Engineer: The target is ribosome-binding factor A from Saccharophagus degradans: MPREFFRSDRIADAIQRSLARVIQTEVRDPRLGLVNINSVDVTRDLSIAKVYVTVVGAKEESESEVAVKVLNKAAGFLRNVIAKELTMRSAPRLSFFYDRTAVQGQNLSNLIDRAVAADKQRSEDEGE

The starting minibinder is: SPPETLAELFEAAMAEEKAGDAIMVLEAITENLVKDEEVKEDAEFRIRYFRRQLHRVETQEDLEELLREQRELFEELKRHQ

Analyst: All structures and binding effects here are predictions from modelled interfaces, not measurements.

Engineer: Is T5D+Y49Q+R51H likely to harm binding?

Analyst: Yes, likely very harmful. Binder Tyr49 hydrogen-bonds to target Arg3 and lies against Phe5 and Asp9, whereas glutamine keeps only the Asp9 contact. The binder's new Asp5 and His51 settle against target Ala115 and Ser39, respectively. Losing the aromatic ring is a plausible cause, though three substitutions arrive together.

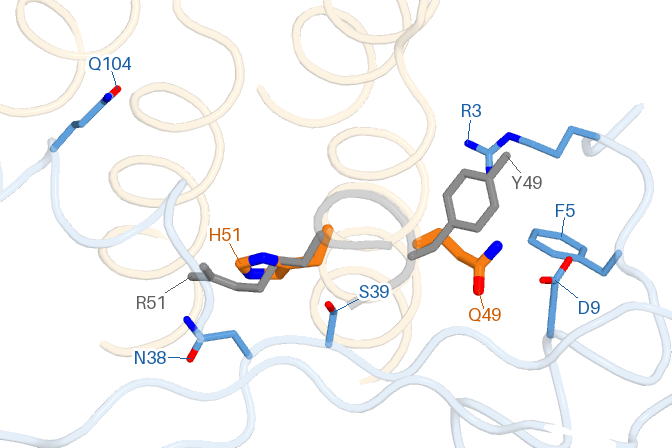
Y49Q and R51H near target Arg3, Phe5, Asp9 and Ser39, with old side chains gray, new ones orange and target residues blue. Throughout, dashed lines are the polar contacts of just the one model drawn; the text goes by what most predictions agree on, which may be fewer bonds.

Engineer: What is the expected outcome of G20A+D21E+H80Q relative to the start?

Analyst: Likely improved, so this becomes the working design. On binder helix 2, the longer Glu21 keeps target Leu108 and also reaches Val103, which binder Met24 now meets too. Binder Ala20 grazes target Thr101 and Val103, while position 80 makes no lasting contact. Fuller coverage of this hydrophobic patch may explain the gain.

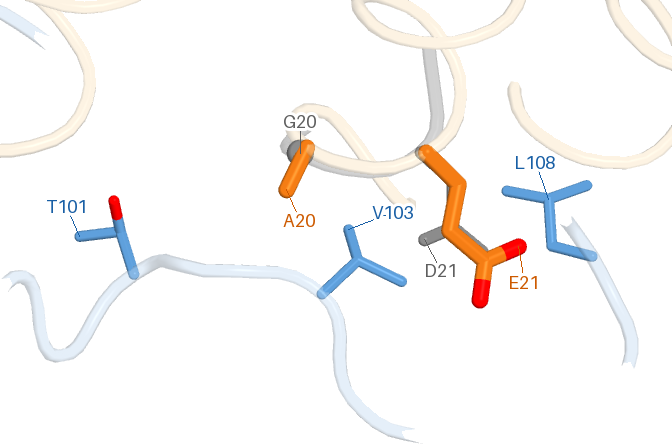
D21E and G20A beside target Thr101, Val103 and Leu108.

Engineer: Tell me what A20R+R52D does to affinity.

Analyst: It lowers predicted affinity sharply, and the mutant has no reliable placement on the target. Arg52, on binder helix 3, normally rests against target Ala12 and Val40 and forms a salt bridge with Asp9. Aspartate could be repelled there, and the bulky binder Arg20 may also contribute.

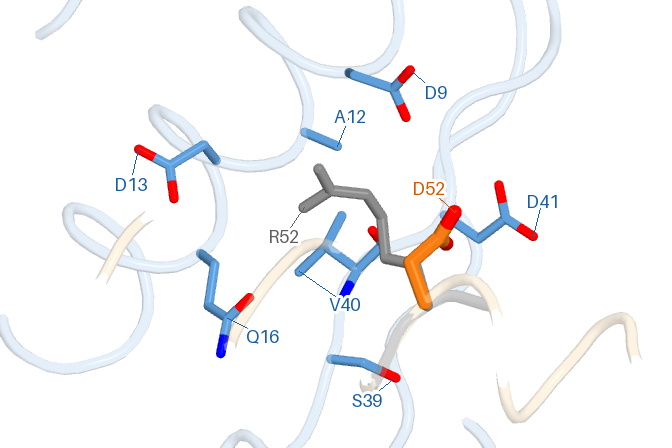
R52D laid onto the earlier design's pose, near target Asp9, Ala12 and Val40.

Engineer: Before I order L6H+R48K, does it hurt binding?

Analyst: Yes, predicted binding suffers. Leu6, on binder helix 1, nestles against target Ile112, Ala115 and Val116, and histidine trades these for a hydrogen bond to Asp119. Binder Lys48 keeps arginine's salt bridge to target Asp13 but loses its packing along Asp13, Gln16 and Arg17. The new polar contact apparently cannot repay the lost packing.

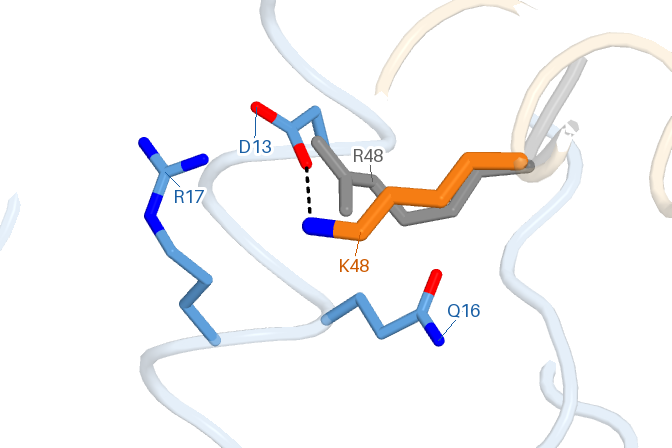
R48K beside target Asp13, Gln16 and Arg17.

Engineer: Is the R52Y+L54A mutant an improvement over the working design?

Analyst: No, it is predicted to be a large step backward, with no trustworthy bound arrangement. Tyrosine cannot reproduce binder Arg52's salt bridge to target Asp9, and alanine shortens the side chain that meets target Thr101. Either loss could matter.

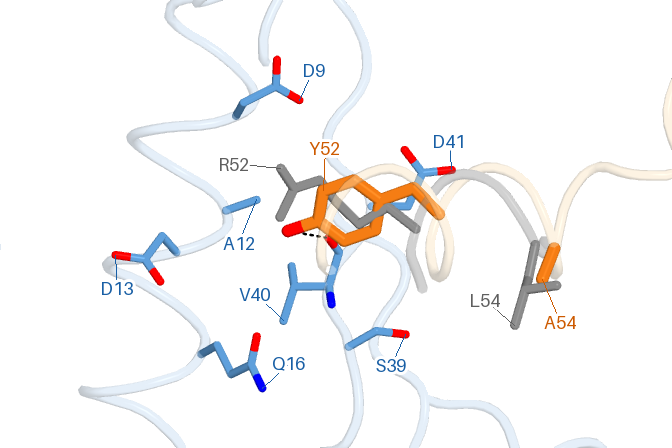
R52Y and L54A with target Asp9, Ala12, Val40 and Asp41.

Engineer: Weaker or stronger: the binder with M24Q+R52M+E72L?

Analyst: Weaker, by prediction. Binder Gln24 keeps target Leu108 and Ile112 but loses Val103. Binder Met52 leans on target Asp41, giving up arginine's contacts, including the Asp9 salt bridge. On binder helix 4, Leu72 drops a salt bridge to target Arg3. Removing these charge pairs probably contributes.

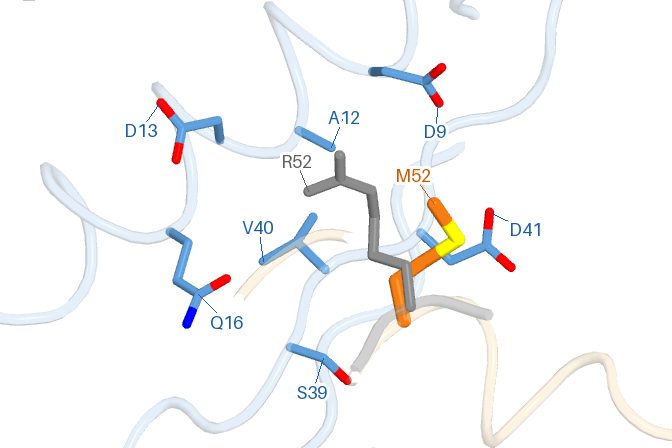
R52M near target Asp9, Ala12, Val40 and Asp41.

Engineer: Is L9V+Y49F likely to be harmful?

Analyst: Yes, likely harmful. The shorter binder Val9 keeps target Leu111 but loses Ile112, as does binder Leu6. Binder Phe49 retains tyrosine's contacts with target Phe5 and Asp9 and adds Arg3. Thinner packing around target Ile112 seems the likelier cause, though the missing hydroxyl cannot be excluded.

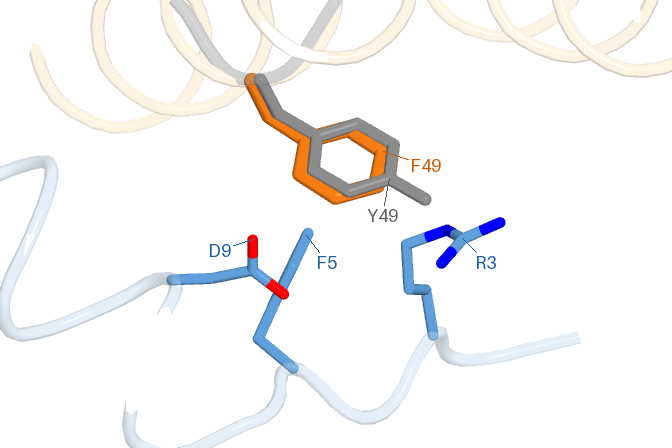
Y49F beside target Arg3, Phe5 and Asp9.

Engineer: Give me the expected outcome of L33I+R56D against the working design.

Analyst: Likely impaired. Binder Arg56 forms a salt bridge with target Asp41, and aspartate turns that pair into neighbouring negative charges, a reasonable explanation for the decline. Binder Arg52 also loses its packing against target Asp9. Either residue at binder position 33 only brushes target Asp119.

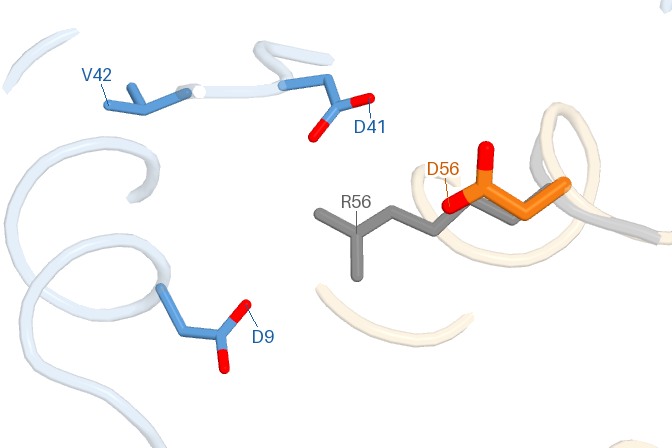
R56D near target Asp9, Asp41 and Val42.

Engineer: What does L33W+Q70L do to affinity?

Analyst: It raises predicted affinity, and both substitutions join the working design. Binder Trp33 only skims target Asp119, as leucine does, and binder position 70 has no stable contact before or after. Binder Met24 gains target Ser109, and binder Val25 gains target Leu108. Helix 2 may sit better, but the substituted residues' own contacts don't explain the gain.

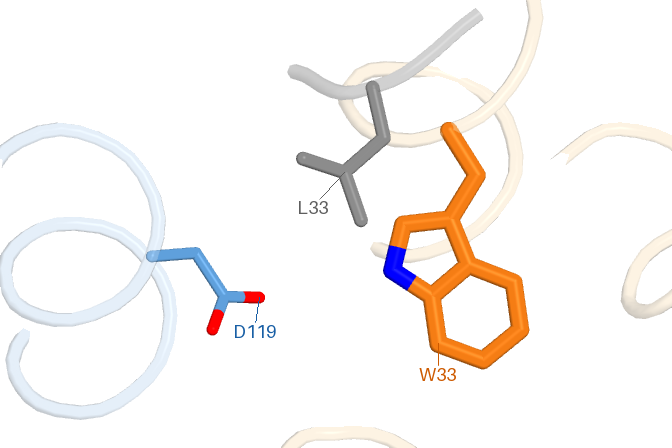
L33W beside target Asp119.

Engineer: Before A12L+F45R goes on the order sheet, does it hurt binding?

Analyst: No, it is predicted to help, and both are carried forward. Binder Phe45 lies against target Phe5, Arg10 and Asp13, while arginine keeps Phe5 and hydrogen-bonds to the Arg3 backbone. Binder Arg52 gains a salt bridge to target Asp13, although binder Arg48 loses packing against target Gln16 and Arg17. The new polar contacts may be responsible, but binder Leu12, without any lasting target contact, could act indirectly.

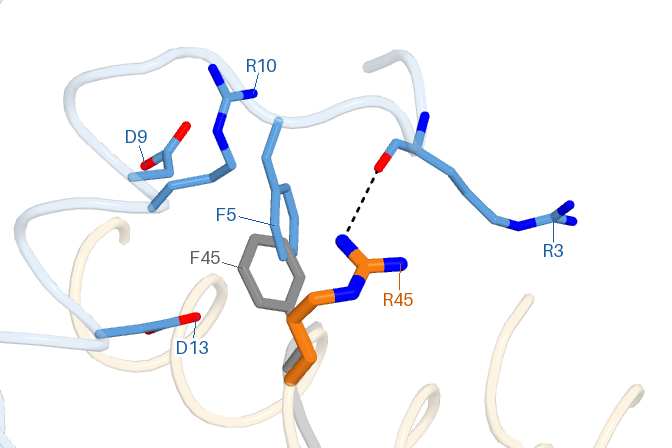
F45R among target Arg3, Phe5, Arg10 and Asp13.

Engineer: Does A7S+R45E+L54V improve on the working design?

Analyst: No, it is a predicted step backward. Binder Glu45 keeps target Phe5 but loses the backbone hydrogen bond and brings negative charge near target Asp13. That looks like the main cost, since binder Val54 still meets target Thr101 and binder position 7 stays out of the interface.

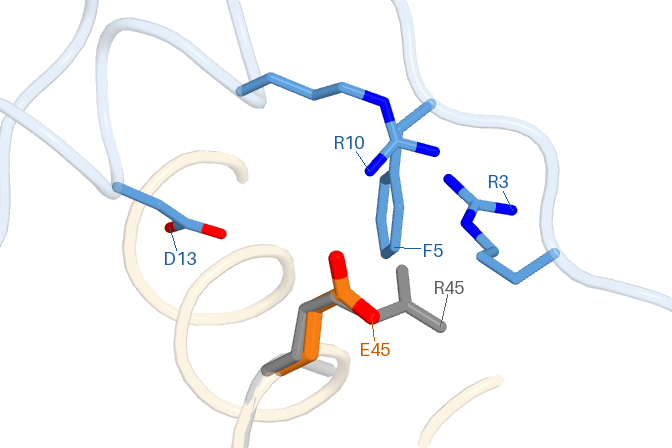
R45E near target Arg3, Phe5 and Asp13.

Engineer: Weaker or stronger with R45A+Y49R?

Analyst: Neither, as modelled, so the working design stands. Binder Ala45 loses the hydrogen bond to target Arg3 and scarcely reaches Phe5. Binder Arg49 preserves tyrosine's packing against target Phe5 and Asp9 and adds a salt bridge to Asp9. The loss and gain may cancel.

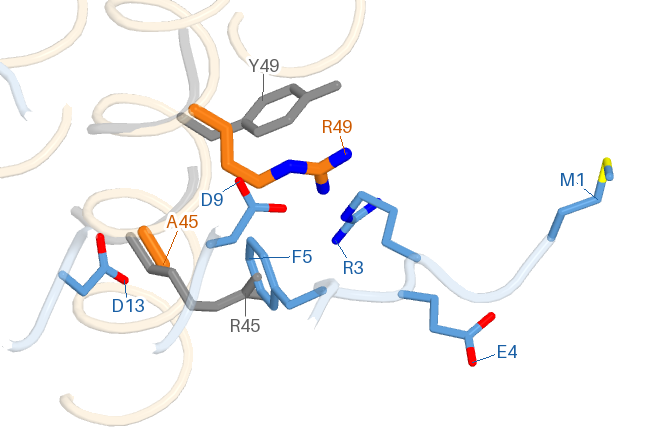
Y49R and R45A near target Arg3, Phe5 and Asp9.

Engineer: Is W33L+R45F likely to harm binding?

Analyst: Yes, it likely does. Both restore starting residues. Binder Phe45 contacts target Phe5 and Asp13 without arginine's hydrogen bond, and binder Arg52 loses its bridge to target Asp13. Binder position 33 remains marginal to target Asp119. This suggests that binder Trp33, Arg45 or both contribute to the earlier gains.

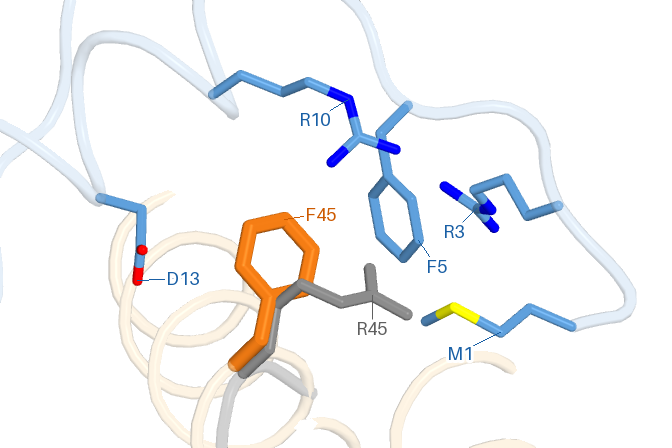
R45F beside target Arg3, Phe5 and Asp13.

Engineer: Report the expected outcome of R46D+R48L relative to the working design.

Analyst: Likely severely impaired. Binder Asp46 replaces a like-charge approach to target Arg3 with a salt bridge. However, binder Leu48 gives up arginine's bridge to target Asp13 and only grazes Asp13 and Gln16. The Asp13 pairing may be worth much more than the new one, though neither substitution is tested alone.

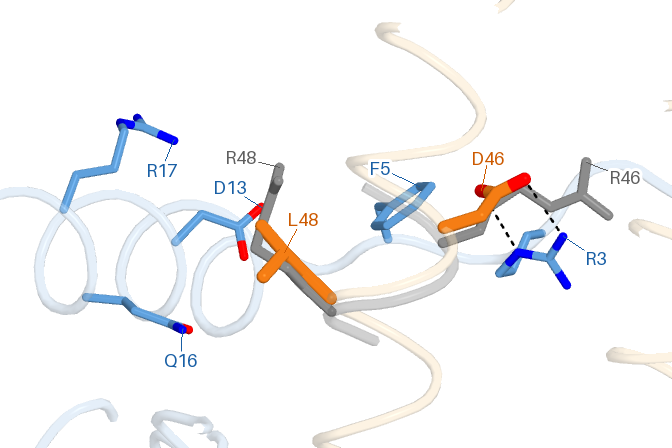
R48L and R46D with target Arg3, Asp13, Gln16 and Arg17.

Engineer: Tell me how L6F+A20L+W33S affects affinity.

Analyst: It greatly lowers computed affinity. Binder Phe6 keeps target Val116 but loses Ile112 and Ala115. Binder Leu20 gains packing against target Thr101 and Gln104, yet binder Glu21 and Met24 both lose target Val103. Binder Ser33 has no lasting contact. The larger side chains may disturb the fit along the target's hydrophobic patch.

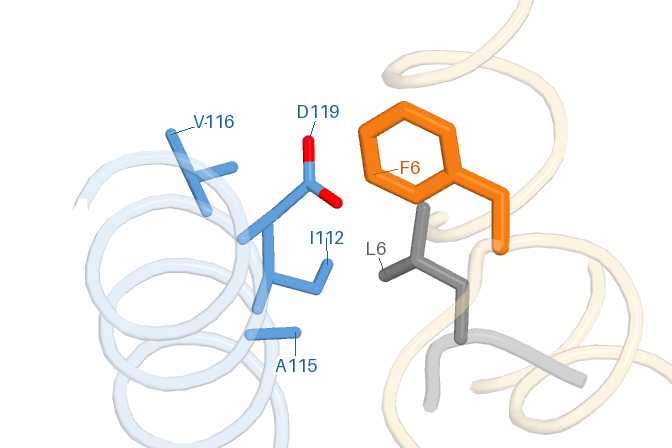
L6F beside target Ile112, Ala115 and Val116.

Engineer: Before I add L6H+R52N to the order, does it hurt binding?

Analyst: Yes, predicted binding suffers badly, and no dependable pose emerges. Histidine puts a polar ring where binder Leu6 meets a hydrophobic surface. Asparagine is short and neutral, so cannot replace binder Arg52's bridges to target Asp9 and Asp13. Two separate anchors are probably weakened at once.

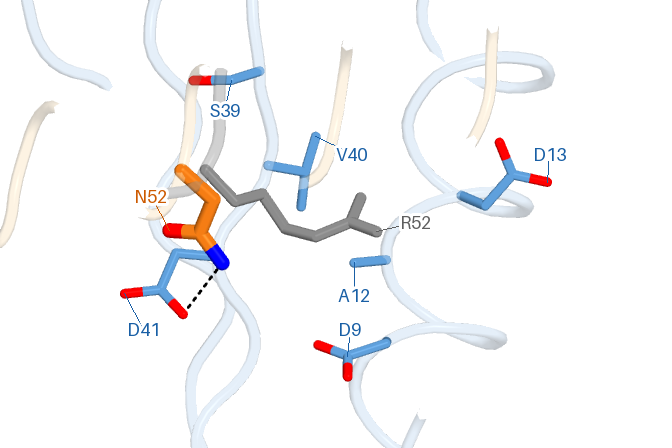
R52N near target Asp9, Asp13, Val40 and Asp41.

Engineer: Is T5W+R51T an improvement?

Analyst: No, it is a large predicted step backward, without a convincing bound pose. In the working design, Thr5 only skims target Ala115, Asp119 and Arg122, and binder Arg51 just brushes target Asn38 and Ser39. Such light contacts don't explain the drop.

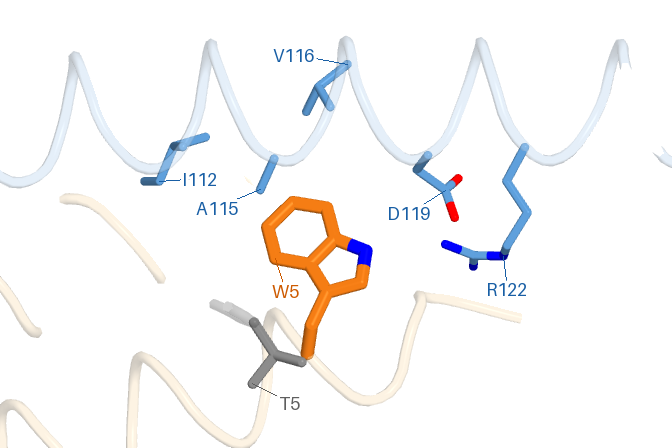
T5W near target Ala115, Asp119 and Arg122.

Engineer: Which design comes out best overall?

Analyst: The one carrying A12L+G20A+D21E+L33W+F45R+Q70L+H80Q, which has a confidently modelled interface and is predicted to bind far better than the start: SPPETLAELFELAMAEEKAAEAIMVLEAITENWVKDEEVKEDAERRIRYFRRQLHRVETQEDLEELLRELRELFEELKRQQ

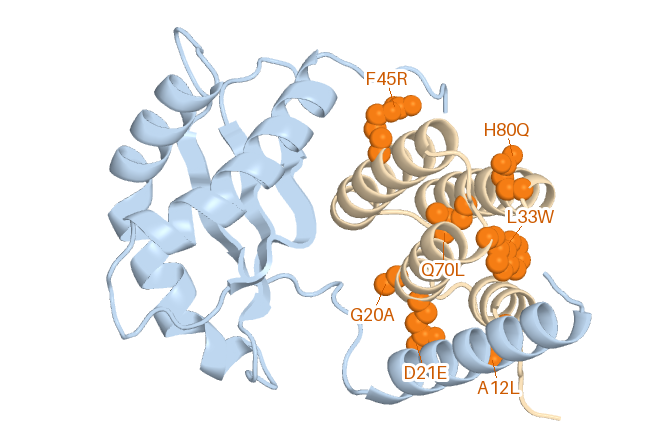
The final complex, with the target pale blue, the binder pale orange and side chains that differ from the start as orange spheres.

Engineer: What does this target want from a binder?

Analyst: The predictions favor two kinds of surface, though every mutant combines substitutions, so individual roles are inferred. One is a close hydrophobic fit over target Val103, Leu108, Leu111, Ile112, Ala115 and Val116, supplied by binder Leu6, Leu9, Met24 and Val25, with the longer side chain of Glu21 alongside.

The other is a positively charged helix 3, with binder Arg48, Arg52 and Arg56 pairing with target Asp9, Asp13 and Asp41. Binder Arg45 and Tyr49 cover target Phe5, and alanine at 45 with arginine at 49 does about as well. Binder His55 hydrogen-bonds to target Ser39 and Asp99, but is never varied.

The predictions argue against acidic residues at binder positions 45, 52 and 56, against replacing binder Arg48 or Arg52, and against shortening binder Leu9 or making Leu6 polar or aromatic. Even lightly contacting positions, such as binder Thr5 and Arg51, call for caution.